The target is a bacterial type II secretion system protein GspG C-terminal domain-containing protein.

Target sequence: MKKFIIIFLIVLSFVSCSRKTKETYTKTVPNLPKKAKVLSDLVKLRTSLNSYKIQHNDSLPSSLSDFKLELYYKTDEYFVENGTVKSKHFPSL

Starting antibody Fv, numbered sequentially along each chain: VH: EVQLQQSGPELVKPGASVKMSCKASGYTFTRVPMHWVKQKPGQGLEWIGYIRPYNGNTKYNEKFKGKATLTSDKSSSTAYMELSSLTSEDSAVYYCARLYDGHYWGQGTLVTVSA VL: DIVMTQSPATLSVTPGDRVSLSCRASQSVSLDVHWYRQKSHESPRLLIKYASIRESGIPSRFSGSGSGSDFTLSINSVEPEDVGVYYCQNFHDSIITFGSGTKLEIK

The two are predicted to dock like this:
């Protein structure tokens, strides 16, 4: 009973610290290069696009803003082409 | 290869209706909207509207509401546009186009409205 | 309602000239401007998408620039095959607006 409670409190402390550290890290980390921020956004958008296609018989959404994702840049930076999401400023990514 | 094959030219009388087709091949027809565009002889391009074949939803340029009706048939991968109450102002080339997830145009359908 | 205004209406040039075609949006459209060339009796052909991205197979003499409301298509050395009408087009949330066009002709 006491050992289990101690382990549980330690795990909760690590989880809370790790979550707070991750939030602080993402909010207070020095600006990533623009290209790296775009790539991070593209991973989120491509994942959501693939899920959307599965749920909607391969149909594409009318707008990427429909996904309601937390991105570094607004969805007007991105477009859909050849079944994937691309960046307007970094189309080769 | 994506292709948009449109129906042949139409010669019609004022007051009549005409229905033209746009057959898509080389992609999943229900993936993206099909757009329609008007071009009068020697003039610019005017957007008419789109249809989403997936669910039949349409959006029209206000100028063409009541003039144009967009439909589609998923089983034949074909989009349709019907023009009603034809006048000489409807004499034009009409294009179907895929303008999302790539850019592709049909060859155009000439409509001539003549008494 | 977005209006796309193109200038000049007609552009008469000599082969080898560098030319610029202007397109202005009535409000900010970010990078959502595309450029087409239409040759006589043909469907429009996409040249530049999203203001500056050249479509595959388009010669490098074509380039695009601009953001917000002012956009430019440049041809750095006009060739006789470039004769035609050039349209800019806005695309926003599946709604489409075309500019009035610029006719390019050889003197």
């Amino acid at each position: 009973m006491k050992k289990f409670i101690i382990i549980f409190l330690i795990v909760l402390s690590f989880v809370s610290c790790s979550r707070k550290t991750k939030e602080t890290y993402t909010k207070t980390v020095p600006n990533l290069p623009k290209k790296a921020k775009v790539l991070s956004d593209l991973v989120k958008l491509r994942t959501s696009l693939n899920s959307y296609k599965i749920q909607h018989n391969d149909s594409l959404p009318s707008s990427l803003s429909d996904f309601k994702l937390e991105l570094y840049y607004k969805t007007d930076e991105y477009f859909v082409e050849n079944g994937t999401v691309k960046s307007k400023h970094f189309p080769s990514l | 290869e994506v292709q948009l094959q449109q129906s042949g030219p139409e010669l019609v009388k004022p007051g009549a209706s005409v229905k033209m087709s746009c057959k898509a091949s080389g992609y999943t027809f229900t993936r993206v909207p099909m757009h329609w565009v008007k071009q009068k002889p020697g003039q610019g391009l005017e957007w008419i509207g789109y249809i989403r074949p997936y669910n039949g939803n349409t959006k029209y340029n206000e100028k063409f509401k009541g003039k144009a009706t967009l439909t589609s048939d998923k089983s034949s991968s074909t989009a349709y546009m019907e023009l009603s109450s034809l006048t000489s102002e409807d004499s034009a080339v009409y294009y179907c186009a895929r303008l999302y997830d790539g850019h592709y145009w049909g060859q155009g359908t000439l409509v001539t409205v003549s008494a | 309602d977005i209006v796309m205004t193109q200038s000049p209406a007609t552009l008469s040039v000599t082969p080898g000239d560098r030319v610029s075609l202007s397109c202005r949006a009535s409000q900010s459209v970010s990078l959502d401007v595309h450029w087409y060339r239409q040759k006589s009796h043909e469907s429009p052909r996409l040249l530049i998408k999203y203001a500056s991205i050249r479509e595959s197979g388009i010669p490098s003499r074509f380039s695009g620039s601009g953001s917000g409301s002012d956009f430019t298509l440049s041809i750095n050395s006009v060739e006789p095959e470039d004769v035609g009408v050039y349209y800019c087009q806005n695309f926003h949330d599946s709604i489409i607006t075309f500019g009035s066009g610029t006719k390019l002709e050889i003197k």

All structures and effects described here are computed, and none has been confirmed by experiment.

Round 1 changes heavy-chain tyrosine 100 to asparagine and light-chain isoleucine 53 to serine. The pair is predicted to impair binding severely. In the starting design, Tyr100 in CDR-H3 rests against target Leu60 and Val80 and hydrogen-bonds to the backbone of Pro61, while Ile53 in CDR-L2 meets target Phe79, Lys88 and Pro91. Both replacements remove nonpolar surface, but the variant cannot be placed reliably on the target, and their effects cannot be separated.

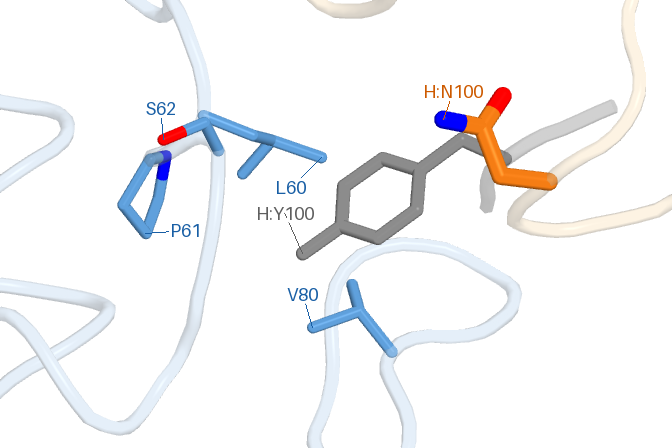
Heavy-chain tyrosine 100 (gray) to asparagine (orange), overlaid on the earlier pose, with target Leu60, Pro61, Ser62 and Val80 in blue. These views use one predicted model apiece and draw its polar contacts as dashes; the text counts only contacts that most of the models share.

Round 2 changes heavy-chain aspartate 101 to glutamine and light-chain tyrosine 50 to tryptophan. Again the substitutions are predicted to impair binding severely. Asp101 in CDR-H3 lies against target Leu60, Val80, Glu81 and Asn82 and hydrogen-bonds to the backbone of Asn82 and Gly83. Tyr50 in CDR-L2 contacts target Phe79 and Lys88. Either larger side chain could disturb the fit, but there is no dependable pose to examine.

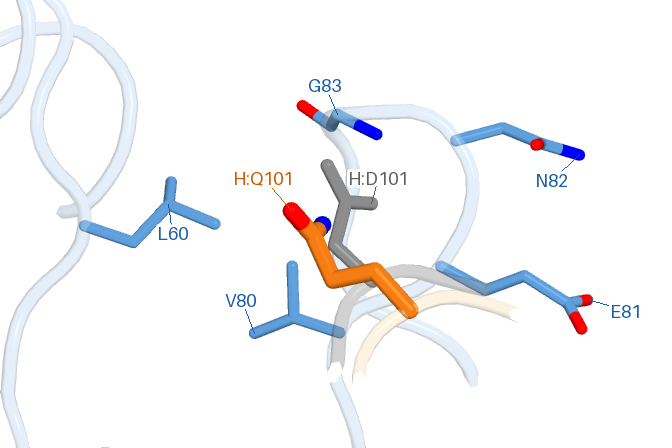
Heavy-chain aspartate 101 to glutamine, with target Leu60, Val80, Glu81, Asn82 and Gly83.

Round 3 changes light-chain phenylalanine 91 to glutamate, which is predicted to improve binding. Neither residue at this CDR-L3 position makes lasting contact with the target, so the contacts do not explain the gain. The variant becomes the running best.

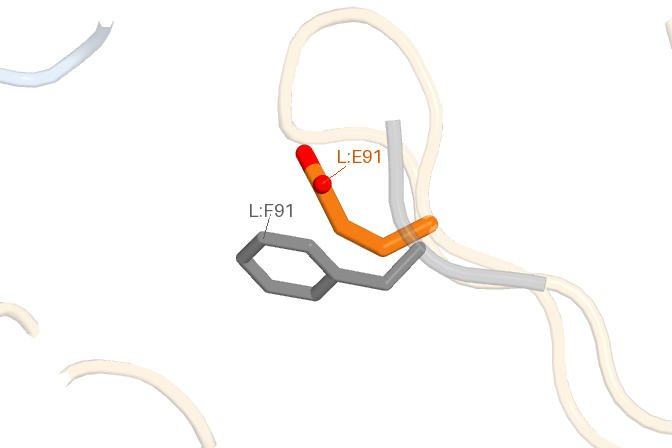
Light-chain phenylalanine 91 to glutamate, with no target residue near enough to draw.

Round 4 changes heavy-chain tyrosine 100 to leucine and light-chain aspartate 32 to glutamine. Together they are predicted to impair binding. Leu100 only grazes target Leu60 and Pro61, and neutral Gln32 in CDR-L1 gives up the aspartate's salt bridge to target Lys88. Heavy-chain Arg52 trades its packing on target Ser62 for hydrogen bonds to Ser59 and Ser62, and light-chain Ile53 leaves target Pro91. The lost charge pair is a plausible cause, though it is not isolated.

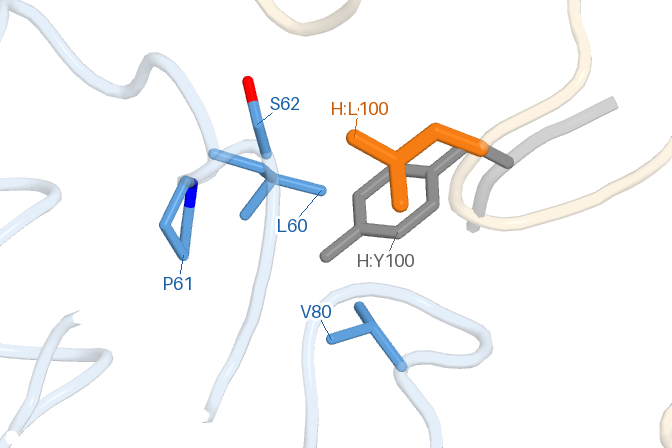
Heavy-chain tyrosine 100 to leucine, with target Leu60, Pro61, Ser62 and Val80.

Round 5 changes light-chain tyrosine 50 to tryptophan alone, and predicted binding is essentially unchanged. The larger ring meets the same target residues, Phe79 and Lys88, so either aromatic seems to serve. This points toward heavy-chain Gln101 as the problem in round 2. The running best keeps Tyr50.

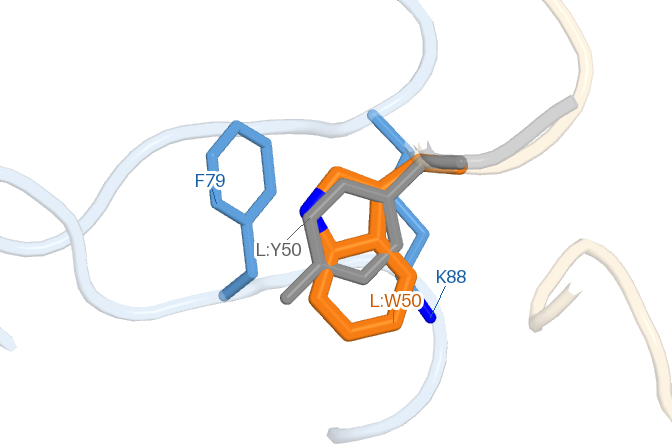
Light-chain tyrosine 50 to tryptophan, with target Phe79 and Lys88.

Round 6 changes light-chain serine 94 to glycine, with little predicted effect on binding. This CDR-L3 position has no persistent target contact before or after the side chain is removed. Ser94 stays.

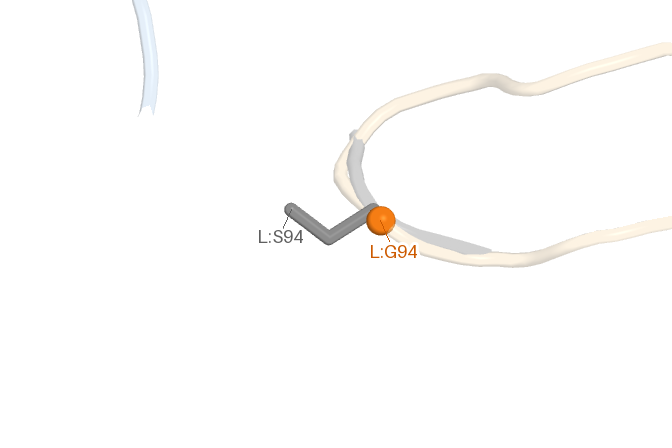
Light-chain serine 94 to glycine, with no target residue within drawing range.

Round 7 changes heavy-chain aspartate 101 to tyrosine and is predicted to impair binding greatly. The ring still reaches target Leu60 and Val80, but it hydrogen-bonds to the backbone of Pro61 in place of Asn82 and Gly83. The antibody shifts, and heavy-chain Arg31 loses its salt bridge to target Asp58 along with its packing and backbone hydrogen bond to Leu60. A bulky ring apparently cannot replace a small carboxylate, which is well suited to accepting hydrogen bonds from backbone amides.

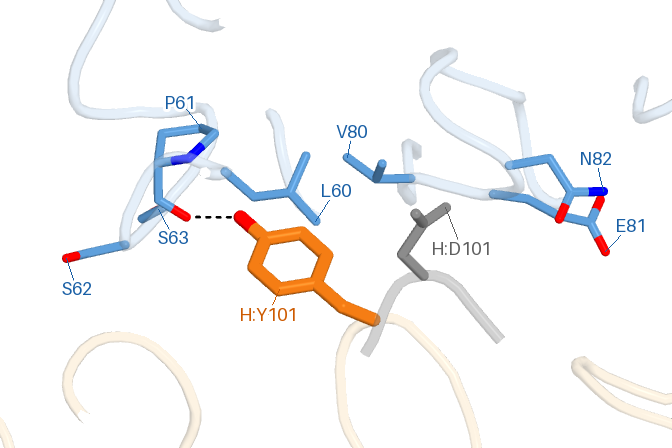
Heavy-chain aspartate 101 to tyrosine, with target Leu60 to Ser63 and Val80 to Asn82.

Round 8 changes heavy-chain arginine 52 to asparagine and heavy-chain tyrosine 100 to histidine. This combination is predicted to improve binding. Arg52 in CDR-H2 had hydrogen-bonded to the backbone of target Leu60 and touched Ser62, while Tyr100 had engaged target Leu60, Pro61 and Val80. Neither replacement holds a consistent contact, which leaves the gain unexplained but suggests those interactions are dispensable. Both substitutions enter the running best.

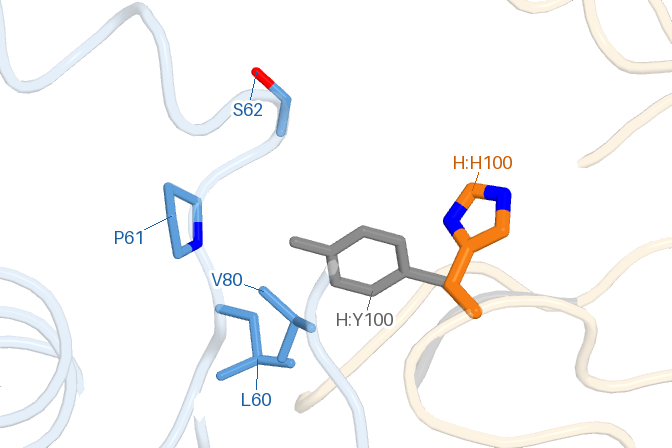
Heavy-chain tyrosine 100 to histidine, with target Leu60, Pro61, Ser62 and Val80.

Round 9 changes heavy-chain threonine 28 to leucine, a substitution predicted to impair binding. In CDR-H1, Thr28 both touches and hydrogen-bonds to target Asp58. Leucine keeps the contact but has no hydroxyl to offer the carboxylate, and nearby heavy-chain Thr30 loses its backbone hydrogen bond to target Ser59. This polar loop of the target seems to prefer a hydrogen-bond donor to extra hydrocarbon.

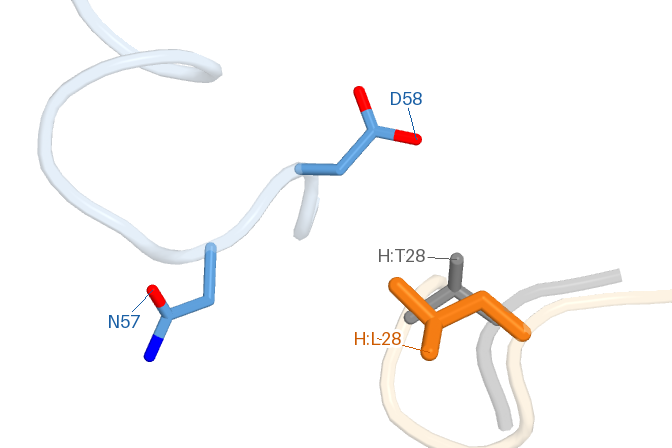
Heavy-chain threonine 28 to leucine, with target Asn57 and Asp58.

Round 10 changes light-chain serine 30 to tyrosine, and the substitution is predicted to improve binding. The short serine in CDR-L1 has no stable target contact. Tyrosine reaches target Asp76, Glu77, Lys88 and His89 and hydrogen-bonds to Glu77 and His89. A broad ring with a polar tip probably suits this patch because it adds packing while giving polar groups a partner. Tyr30 joins the running best.

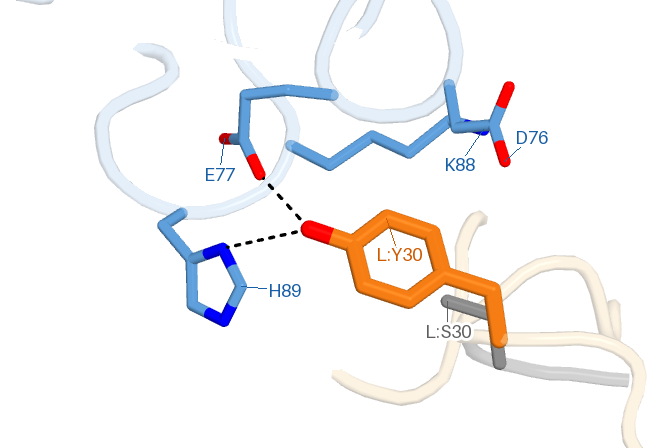
Light-chain serine 30 to tyrosine, with target Asp76, Glu77, Lys88 and His89.

Round 11 changes heavy-chain aspartate 101 to glutamate. Though conservative, it is predicted to impair binding severely. Glutamate keeps the hydrogen bonds to the backbone of target Asn82 and Gly83 and even adds packing on Asn82. Elsewhere, however, heavy-chain Thr28 and Thr30 lose their hydrogen bonds to target Asp58 and Ser59, and heavy-chain Arg31 approaches the like-charged target Lys53. The extra methylene may hold CDR-H1 out of position. As with glutamine and tyrosine, a longer side chain appears to fit poorly.

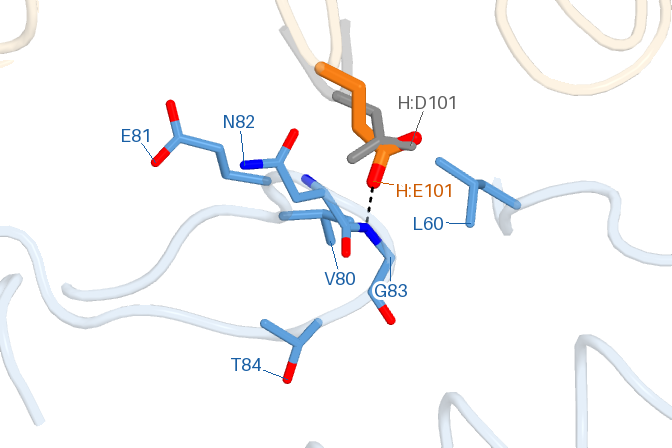
Heavy-chain aspartate 101 to glutamate, with target Leu60 and Val80 to Thr84.

Round 12 changes heavy-chain histidine 103 to tyrosine and leaves predicted binding about the same. Although the position belongs to CDR-H3, neither ring consistently engages the target. The running best retains His103.

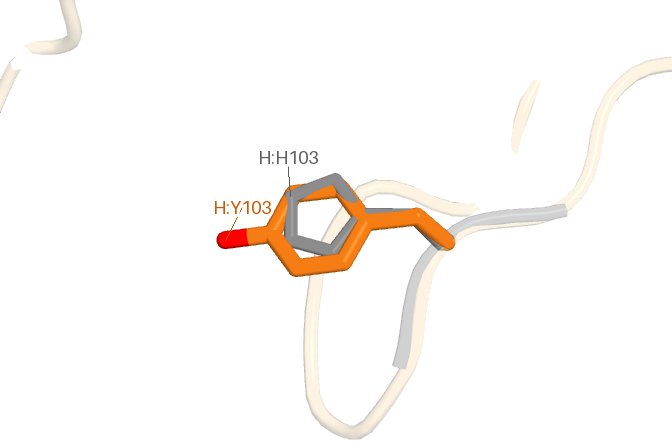
Heavy-chain histidine 103 to tyrosine, with no target residue close enough to show.

Round 13 changes heavy-chain threonine 30 to asparagine and light-chain leucine 31 to serine. These are predicted to impair binding greatly. Asn30 loses the backbone hydrogen bond to target Ser59 and only brushes Asn57. Leu31 in CDR-L1 had lain against target Lys88 and His89, whereas serine contacts Asp76 and hydrogen-bonds to its backbone and to Lys88. Light-chain Tyr30 also lets go of target His89, and heavy-chain Asp101 of target Val80. The new polar contacts seem not to offset these losses, for which either substitution could be responsible.

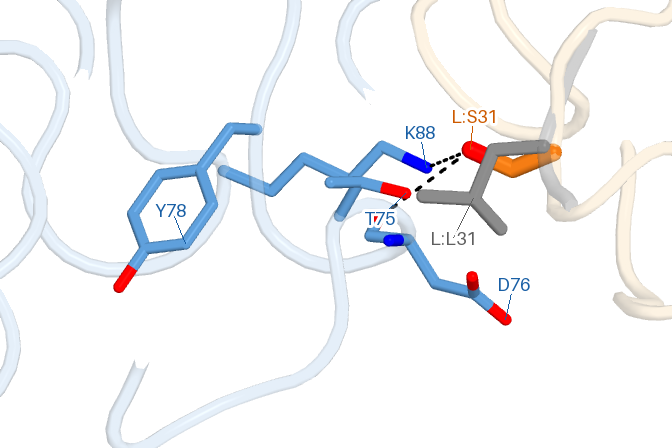
Light-chain leucine 31 to serine, with the old binder overlaid on the new pose beside target Thr75, Asp76, Tyr78 and Lys88.

Round 14 changes heavy-chain glycine 102 to isoleucine and light-chain leucine 31 to serine. Here too the pair is predicted to impair binding severely, and no trustworthy pose emerges. Gly102 in CDR-H3 just skims target Val80, so a branched side chain might crowd that spot or strain the loop. Ser31 recurs from round 13, hinting that leucine's packing on target Lys88 and His89 matters, but it is never tested alone.

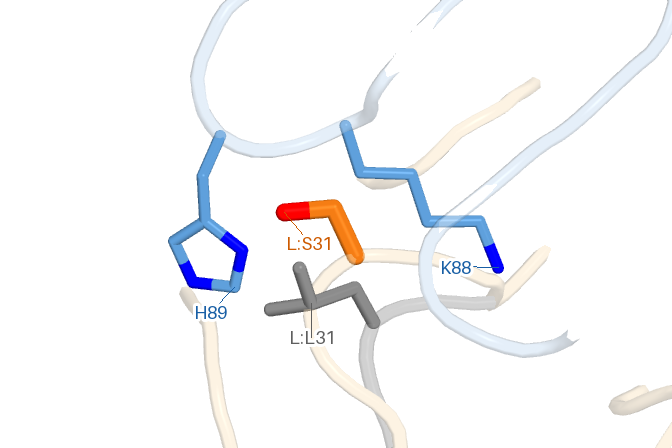
Light-chain leucine 31 to serine, with target Lys88 and His89.

Round 15 changes heavy-chain histidine 100 to tyrosine, a reversion that makes little difference to predicted binding. Tyrosine regains its packing on target Leu60 and Val80 and its hydrogen bond to the Pro61 backbone, while heavy-chain Arg31 comes close to the positive target Lys53. Since the two rings perform alike, the gain in round 8 more likely comes from heavy-chain Asn52. His100 stays.

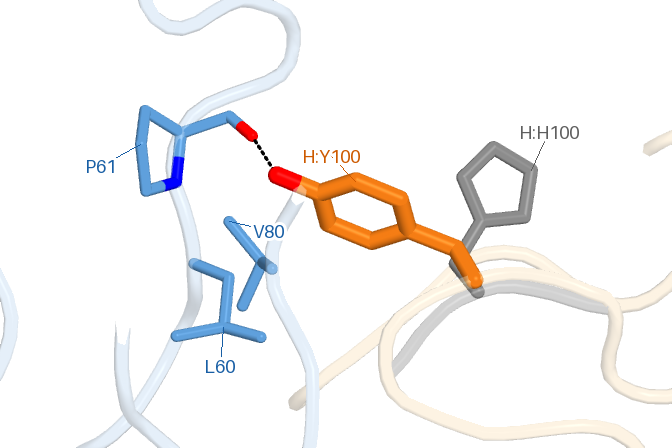
Heavy-chain histidine 100 to tyrosine, with target Leu60, Pro61 and Val80.

The overall best is the round 10 design, carrying heavy-chain Asn52 and His100 and light-chain Tyr30 and Glu91. Its interface is modelled with confidence, and it is predicted to bind far better than the starting antibody.

Final sequence: VH: EVQLQQSGPELVKPGASVKMSCKASGYTFTRVPMHWVKQKPGQGLEWIGYINPYNGNTKYNEKFKGKATLTSDKSSSTAYMELSSLTSEDSAVYYCARLHDGHYWGQGTLVTVSA VL: DIVMTQSPATLSVTPGDRVSLSCRASQSVYLDVHWYRQKSHESPRLLIKYASIRESGIPSRFSGSGSGSDFTLSINSVEPEDVGVYYCQNEHDSIITFGSGTKLEIK

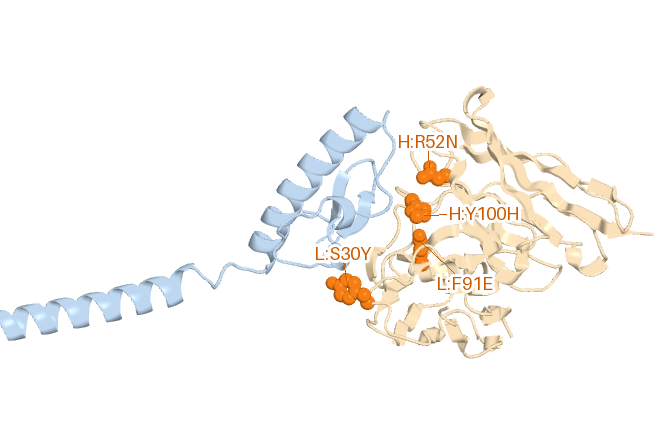
The final complex, with the target pale blue, the antibody pale orange and the side chains that differ from the start as orange spheres.

Against this target, the predictions favor a precisely spaced heavy chain. Heavy-chain position 101 calls for aspartate, short enough to bond to the backbone of target Asn82 and Gly83 while CDR-H1 stays on Asp58 to Leu60. There, heavy-chain Thr28 supplies a hydroxyl, Thr30 a backbone hydrogen bond and Arg31 a salt bridge, with Val32 and Tyr54 adding packing. Heavy-chain position 100 accepts histidine or tyrosine, and position 52 appears to do better with asparagine than arginine.

On the light chain, the predictions favor surrounding target Lys88 and its neighbors with tyrosine at position 30, an aromatic ring at 50 and, less certainly, aliphatic side chains at 31 and 53 and aspartate at 32. Light-chain Lys49 pairs with target Glu81, and glutamate is preferred to phenylalanine at light-chain position 91 despite making no steady contact. The clearest changes to avoid are a longer side chain at heavy-chain position 101 and the loss of the hydroxyl at heavy-chain position 28. Small polar replacements at light-chain positions 31 and 53 and bulk at heavy-chain position 102 are also suspect, though they are seen only in combination.